# A minibinder against a bacterial acyl-CoA thioesterase

A tyrosine on one of the target's helices touched both a helix and a strand of the starting 94-residue binder. The target was a bacterial acyl-CoA thioesterase, possibly a single domain of it. All structures and binding outcomes here were computed, and none came from an assay.

Target sequence: MFQFIRERQIGWGDLDSAGIVYYPRYYEWIDTTNHFMFDAIGLNHKMLLHCRHLQFPLVESRCTYIKPGRYMDKIRIISEIEEIGRKTITLKTRIVLAEDHSLLAEGMEKRICIDASDPEHLKAQDIPEDILTMLREKQMDCDKNIR

Starting binder: GRERERERERAIARSRALLLNALYYGQVSDEPPEEFNDDDDEFSLAPPYATVEYPNGPDGSPPPARPLSSLPPSELHASSPGLRITLRLFKAVR

Predicted complex (target, then binder):
Amino acid sequence: MFQFIRERQIGWGDLDSAGIVYYPRYYEWIDTTNHFMFDAIGLNHKMLLHCRHLQFPLVESRCTYIKPGRYMDKIRIISEIEEIGRKTITLKTRIVLAEDHSLLAEGMEKRICIDASDPEHLKAQDIPEDILTMLREKQMDCDKNIR
Amino acid sequence: GRERERERERAIARSRALLLNALYYGQVSDEPPEEFNDDDDEFSLAPPYATVEYPNGPDGSPPPARPLSSLPPSELHASSPGLRITLRLFKAVR
Repeated sequence: MFQFIRERQIGWGDLDSAGIVYYPRYYEWIDTTNHFMFDAIGLNHKMLLHCRHLQFPLVESRCTYIKPGRYMDKIRIISEIEEIGRKTITLKTRIVLAEDHSLLAEGMEKRICIDASDPEHLKAQDIPEDILTMLREKQMDCDKNIR
Repeated sequence: GRERERERERAIARSRALLLNALYYGQVSDEPPEEFNDDDDEFSLAPPYATVEYPNGPDGSPPPARPLSSLPPSELHASSPGLRITLRLFKAVR
């Protein structure tokens, strides 16, 4: 199973009034990490739009909080492809402390393949077969990709 | 330019903006959408329907999901074990 790994450190600006990571930060980190994962597998957003007239926007995002993130914590944001549907892709993300891999949060994004030709009429389409092949290879691949 | 940036920011950037506006500014829908399925082809992105779940209720079973808007901000700290917040941005077009 291919895993895309991004490291970062929790800063003062990430905290809420209780002194722990402000909950929307996790969603931002997951979204950004999954954009980088798409780029790493050859599905860069700019390339998809420009060359293929395709986009993969969010239709669902979820975060389950296990343990608070705190100032100066070093974390790993670990994303993988969970499920590949006909028109959708489901991405799973774990956010862990780098020190001992204890789990802070789990995330899920569902993204949909759309025809980007008309921005006023969003139309879902089947994921093209060549893109399915790329996604399936990474779903089955046992590769560590630390970013 | 600006036209090229808007073109690159179409649906993918709009879905992110809707997500962040919901999370940071409470711009959510009170109408639960249907779950997306593979038979849907036309849709719109709309302010998300946001729900909050805890893993267990007082009787040991999971409580029903609640709209995010029904919780006071003091309950929205990422410190409650198993707290789950889900945002759904899909709206079918007929």

That tyrosine was Y27. The binder's second helix lay against it, while the binder's third strand paired with the target strand running from V59 to Y65. Each step was compared with the parent sequence, the best design up to that point, and its replacements were kept only if they improved on it.

## F90M

Binder F90, on the fourth strand, rested against target V59. Replacing it with methionine was predicted to be helpful, and M90 entered the parent sequence. It kept the V59 contact, and its flexible chain may have fitted this nonpolar spot more easily than a rigid ring.

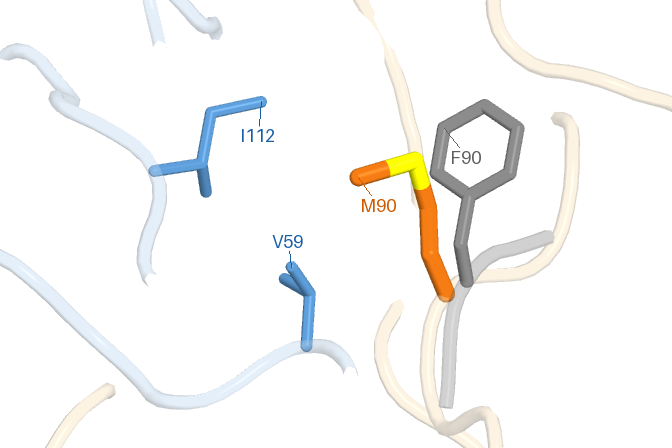
F90M beside target V59 and I112, with the old side chain gray, the new one orange and the target's residues blue. Here and below, any dashes link polar atoms that lie close in one sampled model; the text follows the consensus of the predictions, so the two can differ.

## F43S

Binder F43, on the first strand, lay against target I112, I114, L122 and A124 and formed a backbone hydrogen bond with L122. The serine variant scored far below the parent sequence. S43 only grazed L122, and the backbone pairing disappeared. A small polar side chain probably left this hydrophobic patch uncovered.

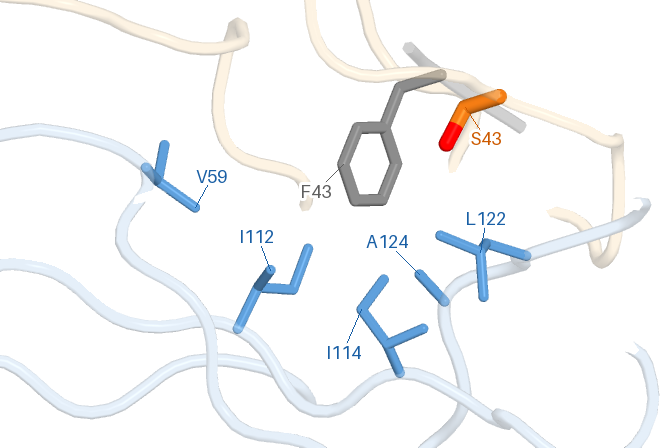
F43S with target V59, I112, I114, L122 and A124.

## R14E and L23R

In the binder's second helix, R14 brushed target P119 and L122, while L23 nestled among target Y23, P24 and Y27. The double replacement was much less likely to bind, by the model, and gave no reliable pose. Burying a charge among those rings could have been costly, although the charge reversal at position 14 may also have contributed.

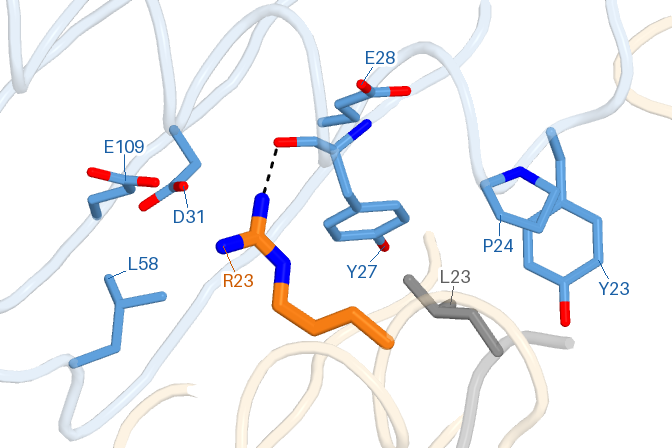
L23R with target Y23, P24, Y27, E28, D31, L58 and E109.

## D40Q and R84W

Binder loop residue D40 hydrogen-bonded through its backbone to target K87. On the third strand, R84 lay against target T64 and R62, hydrogen-bonding to the threonine and sitting near the arginine's like charge. Together the replacements ranked far lower. Q40 hardly reached K87, and W84 kept the packing without the T64 hydrogen bond. Either loss might have mattered.

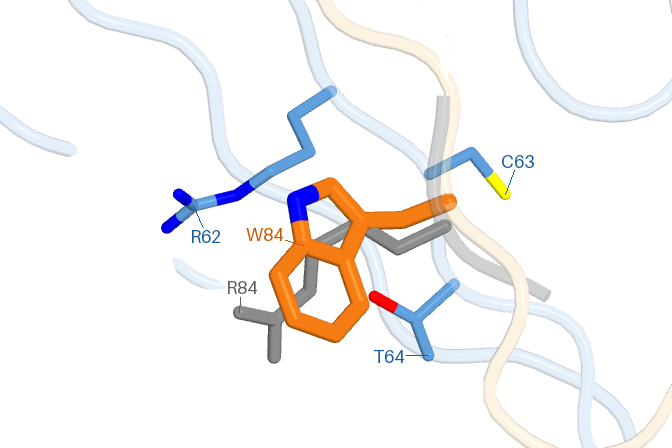
R84W with target R62, C63 and T64.

## L45F and S79G

Binder L45, on the first strand, touched target L122, and loop residue S79 had no steady partner. This pair scored above the parent sequence, and both replacements were carried forward. F45 reached target P57 as well as L122, while G79 skimmed target I20 and P68. The larger ring plausibly bridged the nonpolar surfaces, but its effect was not separated from the glycine's.

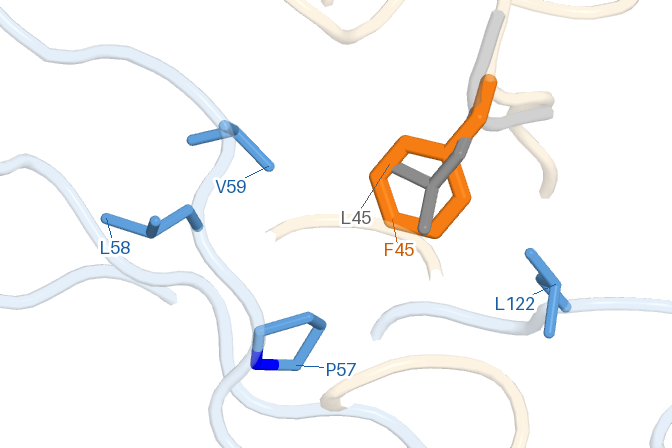
L45F with target P57, L58, V59 and L122.

## I12S and H77S

Binder I12, in the second helix, sat among target H35, H45, F56 and P57, whereas loop residue H77 made only glancing contacts. The two serines were predicted to be harmful. S12 retained a backbone hydrogen bond to target Q55 but lost the side-chain packing, and S77 stayed peripheral. The emptied pocket at position 12 seemed the likelier cause.

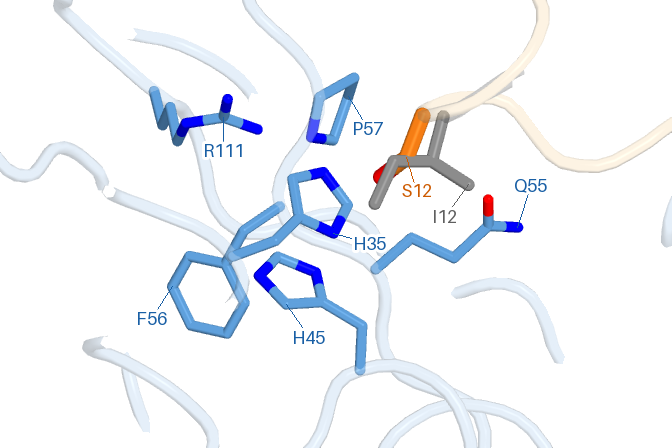
I12S with target H35, H45, Q55, F56, P57 and R111.

## L83V and L89F

At opposite ends of the binder's third strand, L83 leaned on target Y65 and L89 on target V59 and E60. The variant ranked lower than the parent sequence. Backbone pairing survived at both positions, but V83 no longer packed against Y65, and F89 traded E60 for target L58. Valine may have been too short, or phenylalanine too bulky.

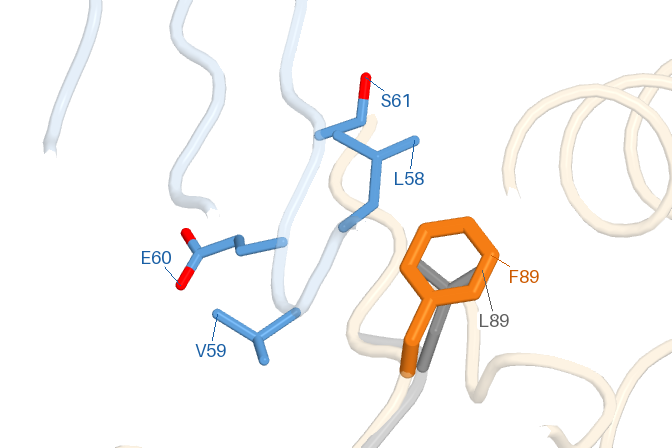
L89F with target L58, V59, E60 and S61.

## L23Y and L87S

Binder L23 and L87 both touched target Y27, from the helix and the strand respectively, and L87 also paired with the backbone of target S61. These replacements were predicted to be very harmful. No dependable pose emerged. Tyrosine may have crowded the aromatic cluster, while serine would have removed nonpolar cover from it.

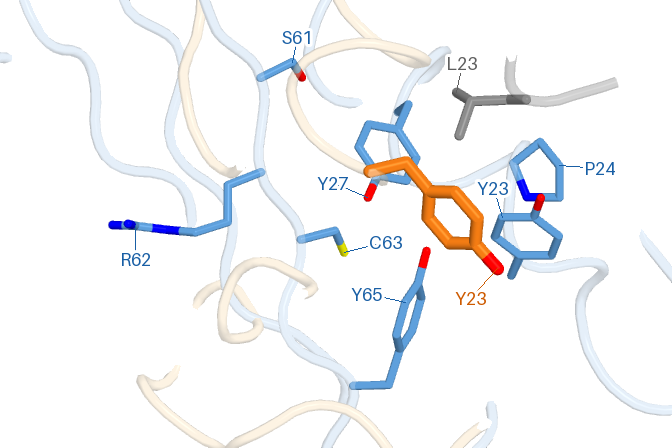
L23Y, laid onto the earlier design's pose, with target Y23, P24, Y27, S61, R62, C63 and Y65.

## E42D

Binder loop residue E42 lightly touched target H121 and L122. Shortening it to aspartate was predicted to be harmless, with no real gain, so E42 stayed. D42 just reached target K123. Keeping the charge at a marginal position presumably changed little, even though neighboring binder F43 lost its backbone bond to L122.

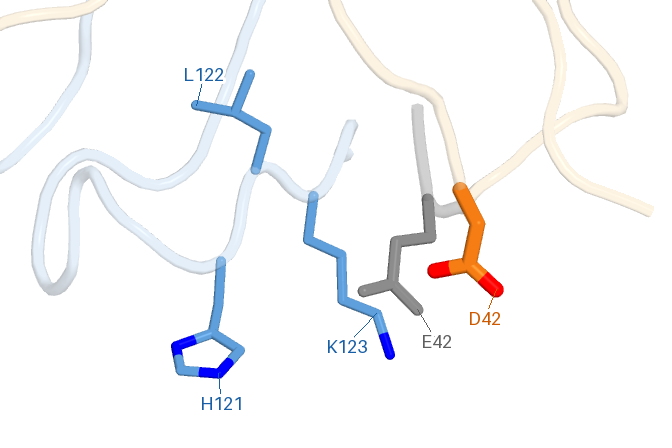
E42D with target H121, L122 and K123.

## R84I

Binder R84 still lay beside target R62 and hydrogen-bonded to target T64. With isoleucine there, the design scored below the parent sequence. I84 touched both residues but, like tryptophan, lacked the hydrogen bond. That polar contact may have been worth more than relief from the neighboring positive charge.

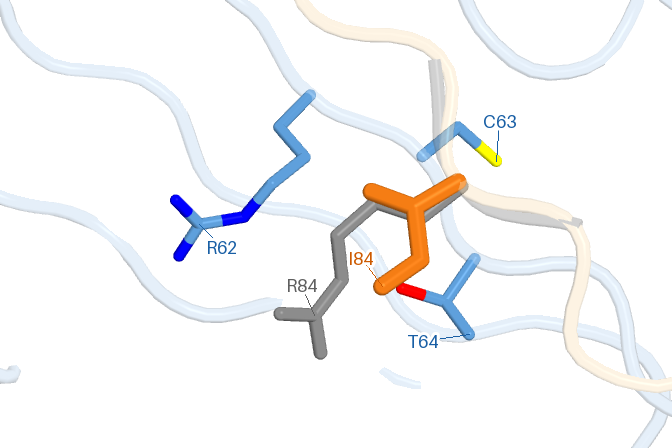
R84I with target R62, C63 and T64.

## S15L

From the second helix, binder S15 fitted against target P57 and L58 and hydrogen-bonded to the L58 backbone. Leucine made the design far less likely to bind, by the model. L15 touched only P57, and binder I12 lost its contacts with target H45, Q55 and P57. The larger side chain, lacking a hydroxyl, probably nudged the helix out of place.

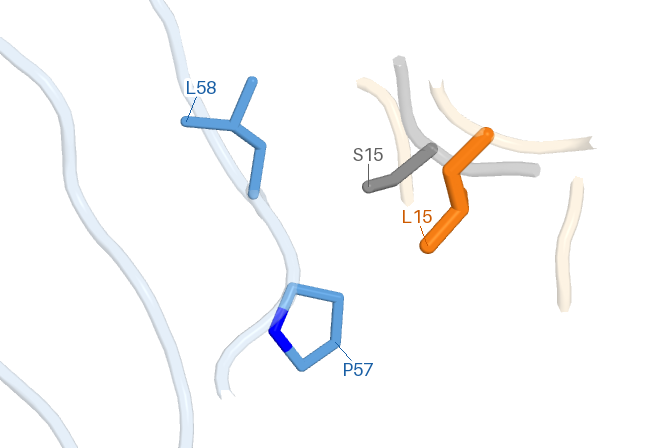
S15L with target P57 and L58.

## I85N

Binder I85, on the third strand, packed against target Y23 and Y65, with backbone hydrogen bonds to target Y27 and C63. Asparagine ranked far lower. The model could not place this variant confidently. A polar amide was presumably a poor substitute for a branched hydrocarbon, which suited both the strand and the tyrosine rings.

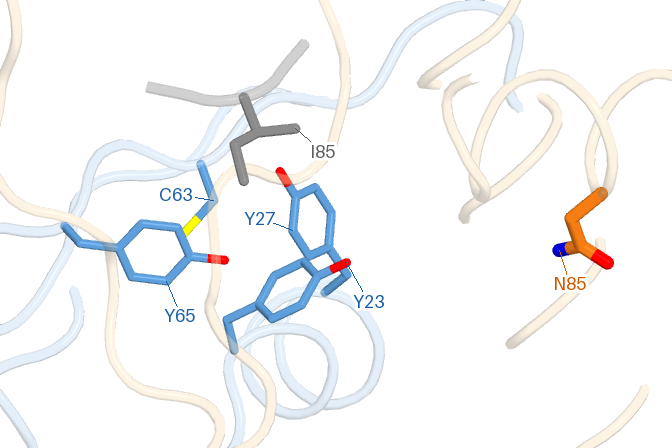
I85N, laid onto the earlier design's pose, with target Y23, Y27, C63 and Y65.

## R16F and R84W

Binder R16, in the second helix, formed salt bridges with target E28 and D31, and R84 bonded to target T64. The variant with both aromatic replacements scored far below the parent sequence. F16 touched D31 but could not pair with its charge, and W84 again lacked the T64 bond. Both lost polar interactions were plausible causes.

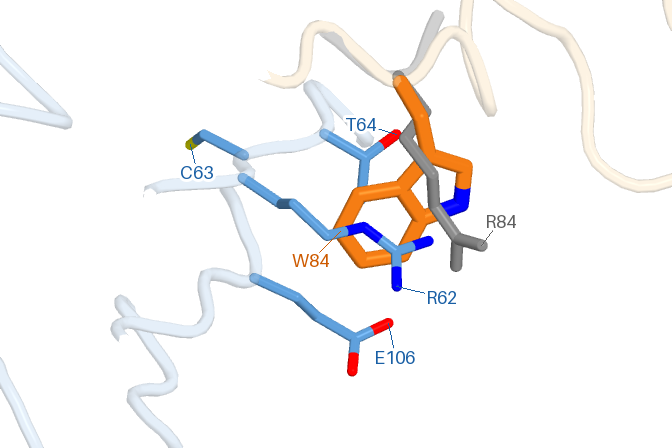
R84W with target R62, C63, T64 and E106.

## F36I and F43V

Binder loop residue F36 touched target I112 and A124, beside the patch covered by F43. By the model, this pair was more likely to bind, and it became the parent sequence. I36 kept I112, while V43 kept only L122, including the backbone pairing. The reduced packing did not explain the gain. Unlike serine, valine is nonpolar and favors strands, which may be why it was tolerated.

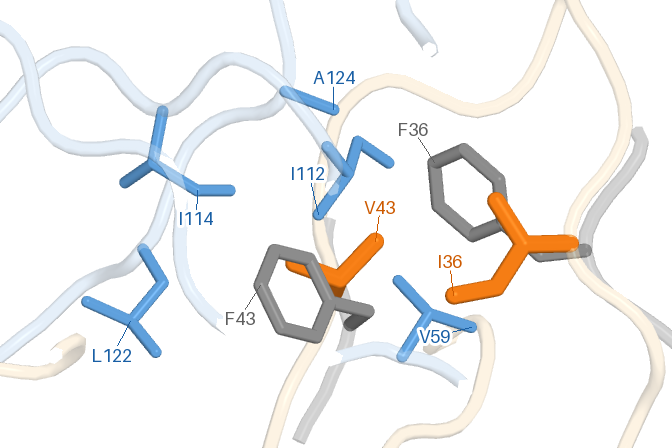
F43V and F36I with target V59, I112, I114, L122 and A124.

## T86I and R88M

On the binder's third strand, T86 touched target E60 and hydrogen-bonded to target R62, while R88 lay against E60. A large drop in rank followed these replacements, and no trustworthy pose was found. Two nonpolar side chains probably suited this charged face poorly, though neither was tested alone.

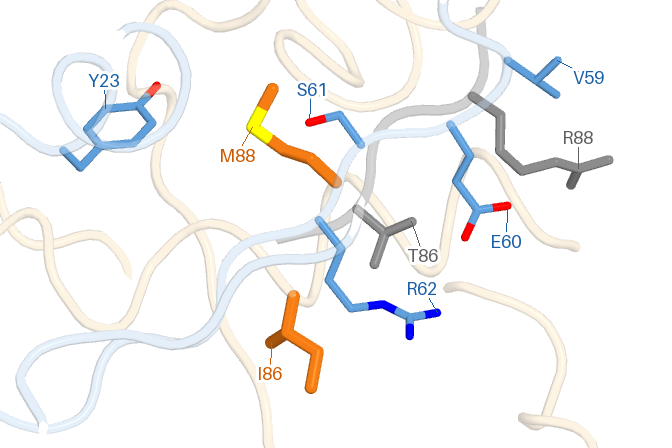
T86I and R88M, laid onto the earlier design's pose, with target Y23, V59, E60, S61 and R62.

## Y24F and V43I

Binder Y24, in the second helix, touched target Y22 and P24 and hydrogen-bonded to target E28; V43 rested on target L122. The variant scored about level with the parent sequence and was not kept. F24 lost E28 but touched target R25, and I43 extended to target I112 and A124. Both changes may have been minor, or they may have offset each other.

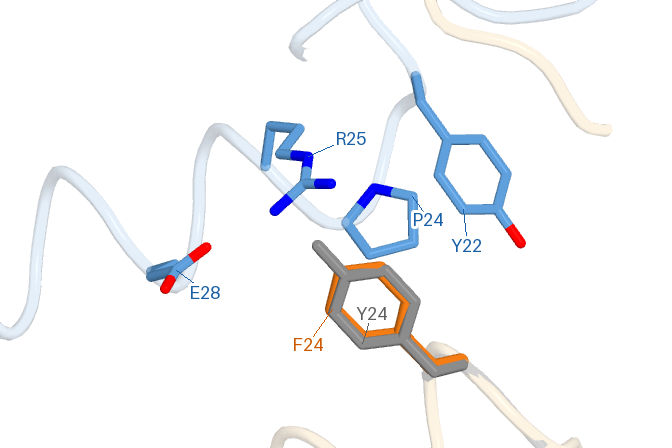
Y24F with target Y22, P24, R25 and E28.

## I85M and T86E

Binder I85 lay against target Y23 and Y65, and T86 faced target E60 and R62. Changing both was predicted to be severely harmful. The pose was too uncertain to read contacts from. Each replacement removed a branched, strand-favoring residue, and glutamate might also have been repelled by E60.

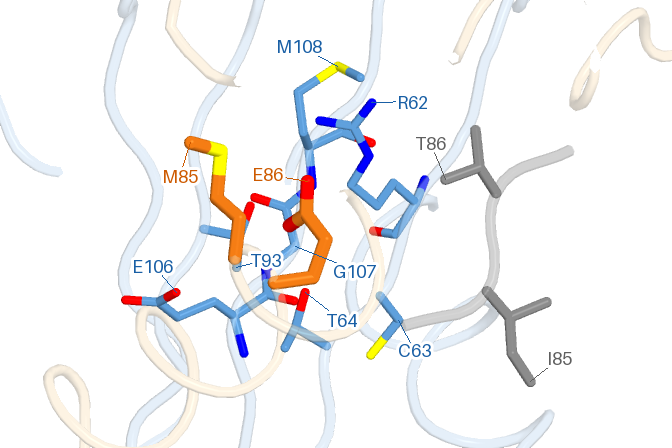
I85M and T86E, laid onto the earlier design's pose, with target R62, C63, T64, T93, E106, G107 and M108.

## What the predictions favored

The best design carried F36I, F43V, L45F, S79G and F90M. It ranked far higher than the start, with a confidently predicted interface.

Final binder: GRERERERERAIARSRALLLNALYYGQVSDEPPEEINDDDDEVSFAPPYATVEYPNGPDGSPPPARPLSSLPPSELHAGSPGLRITLRLMKAVR

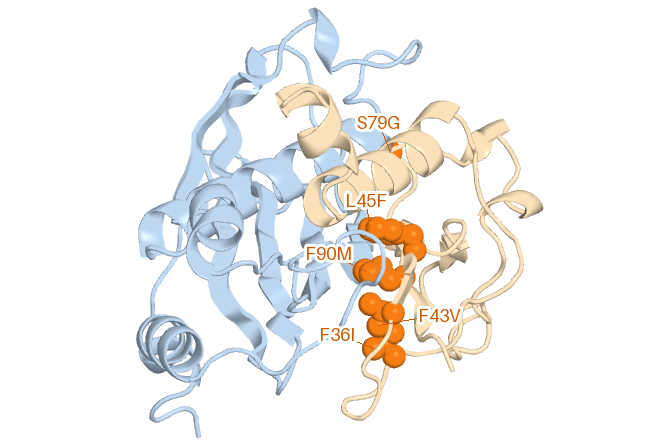
The final complex, with the target pale blue, the binder pale orange and side chains that differ from the start as orange spheres.

The predictions favored a binder strand paired with target V59 to Y65, alongside a helix covering the tyrosine cluster. Binder I85 against target Y23 and Y65, and the small hydroxyl-bearing S15 against target L58, had the clearest support from single replacements. Paired replacements suggested keeping aliphatic side chains at binder positions 12, 23 and 87.

Near target L122, binder position 43 accepted phenylalanine, valine or isoleucine, with F45 nearby, and methionine was preferred to phenylalanine at position 90 beside target V59. Polar target surfaces appeared to want polar partners: binder R16 at D31, R84 at T64, and T86 and R88 along E60 and R62.

The predictions argued against polar residues at binder positions 43 and 85, bulk at position 15, and hydrophobic replacements on the strand's polar face.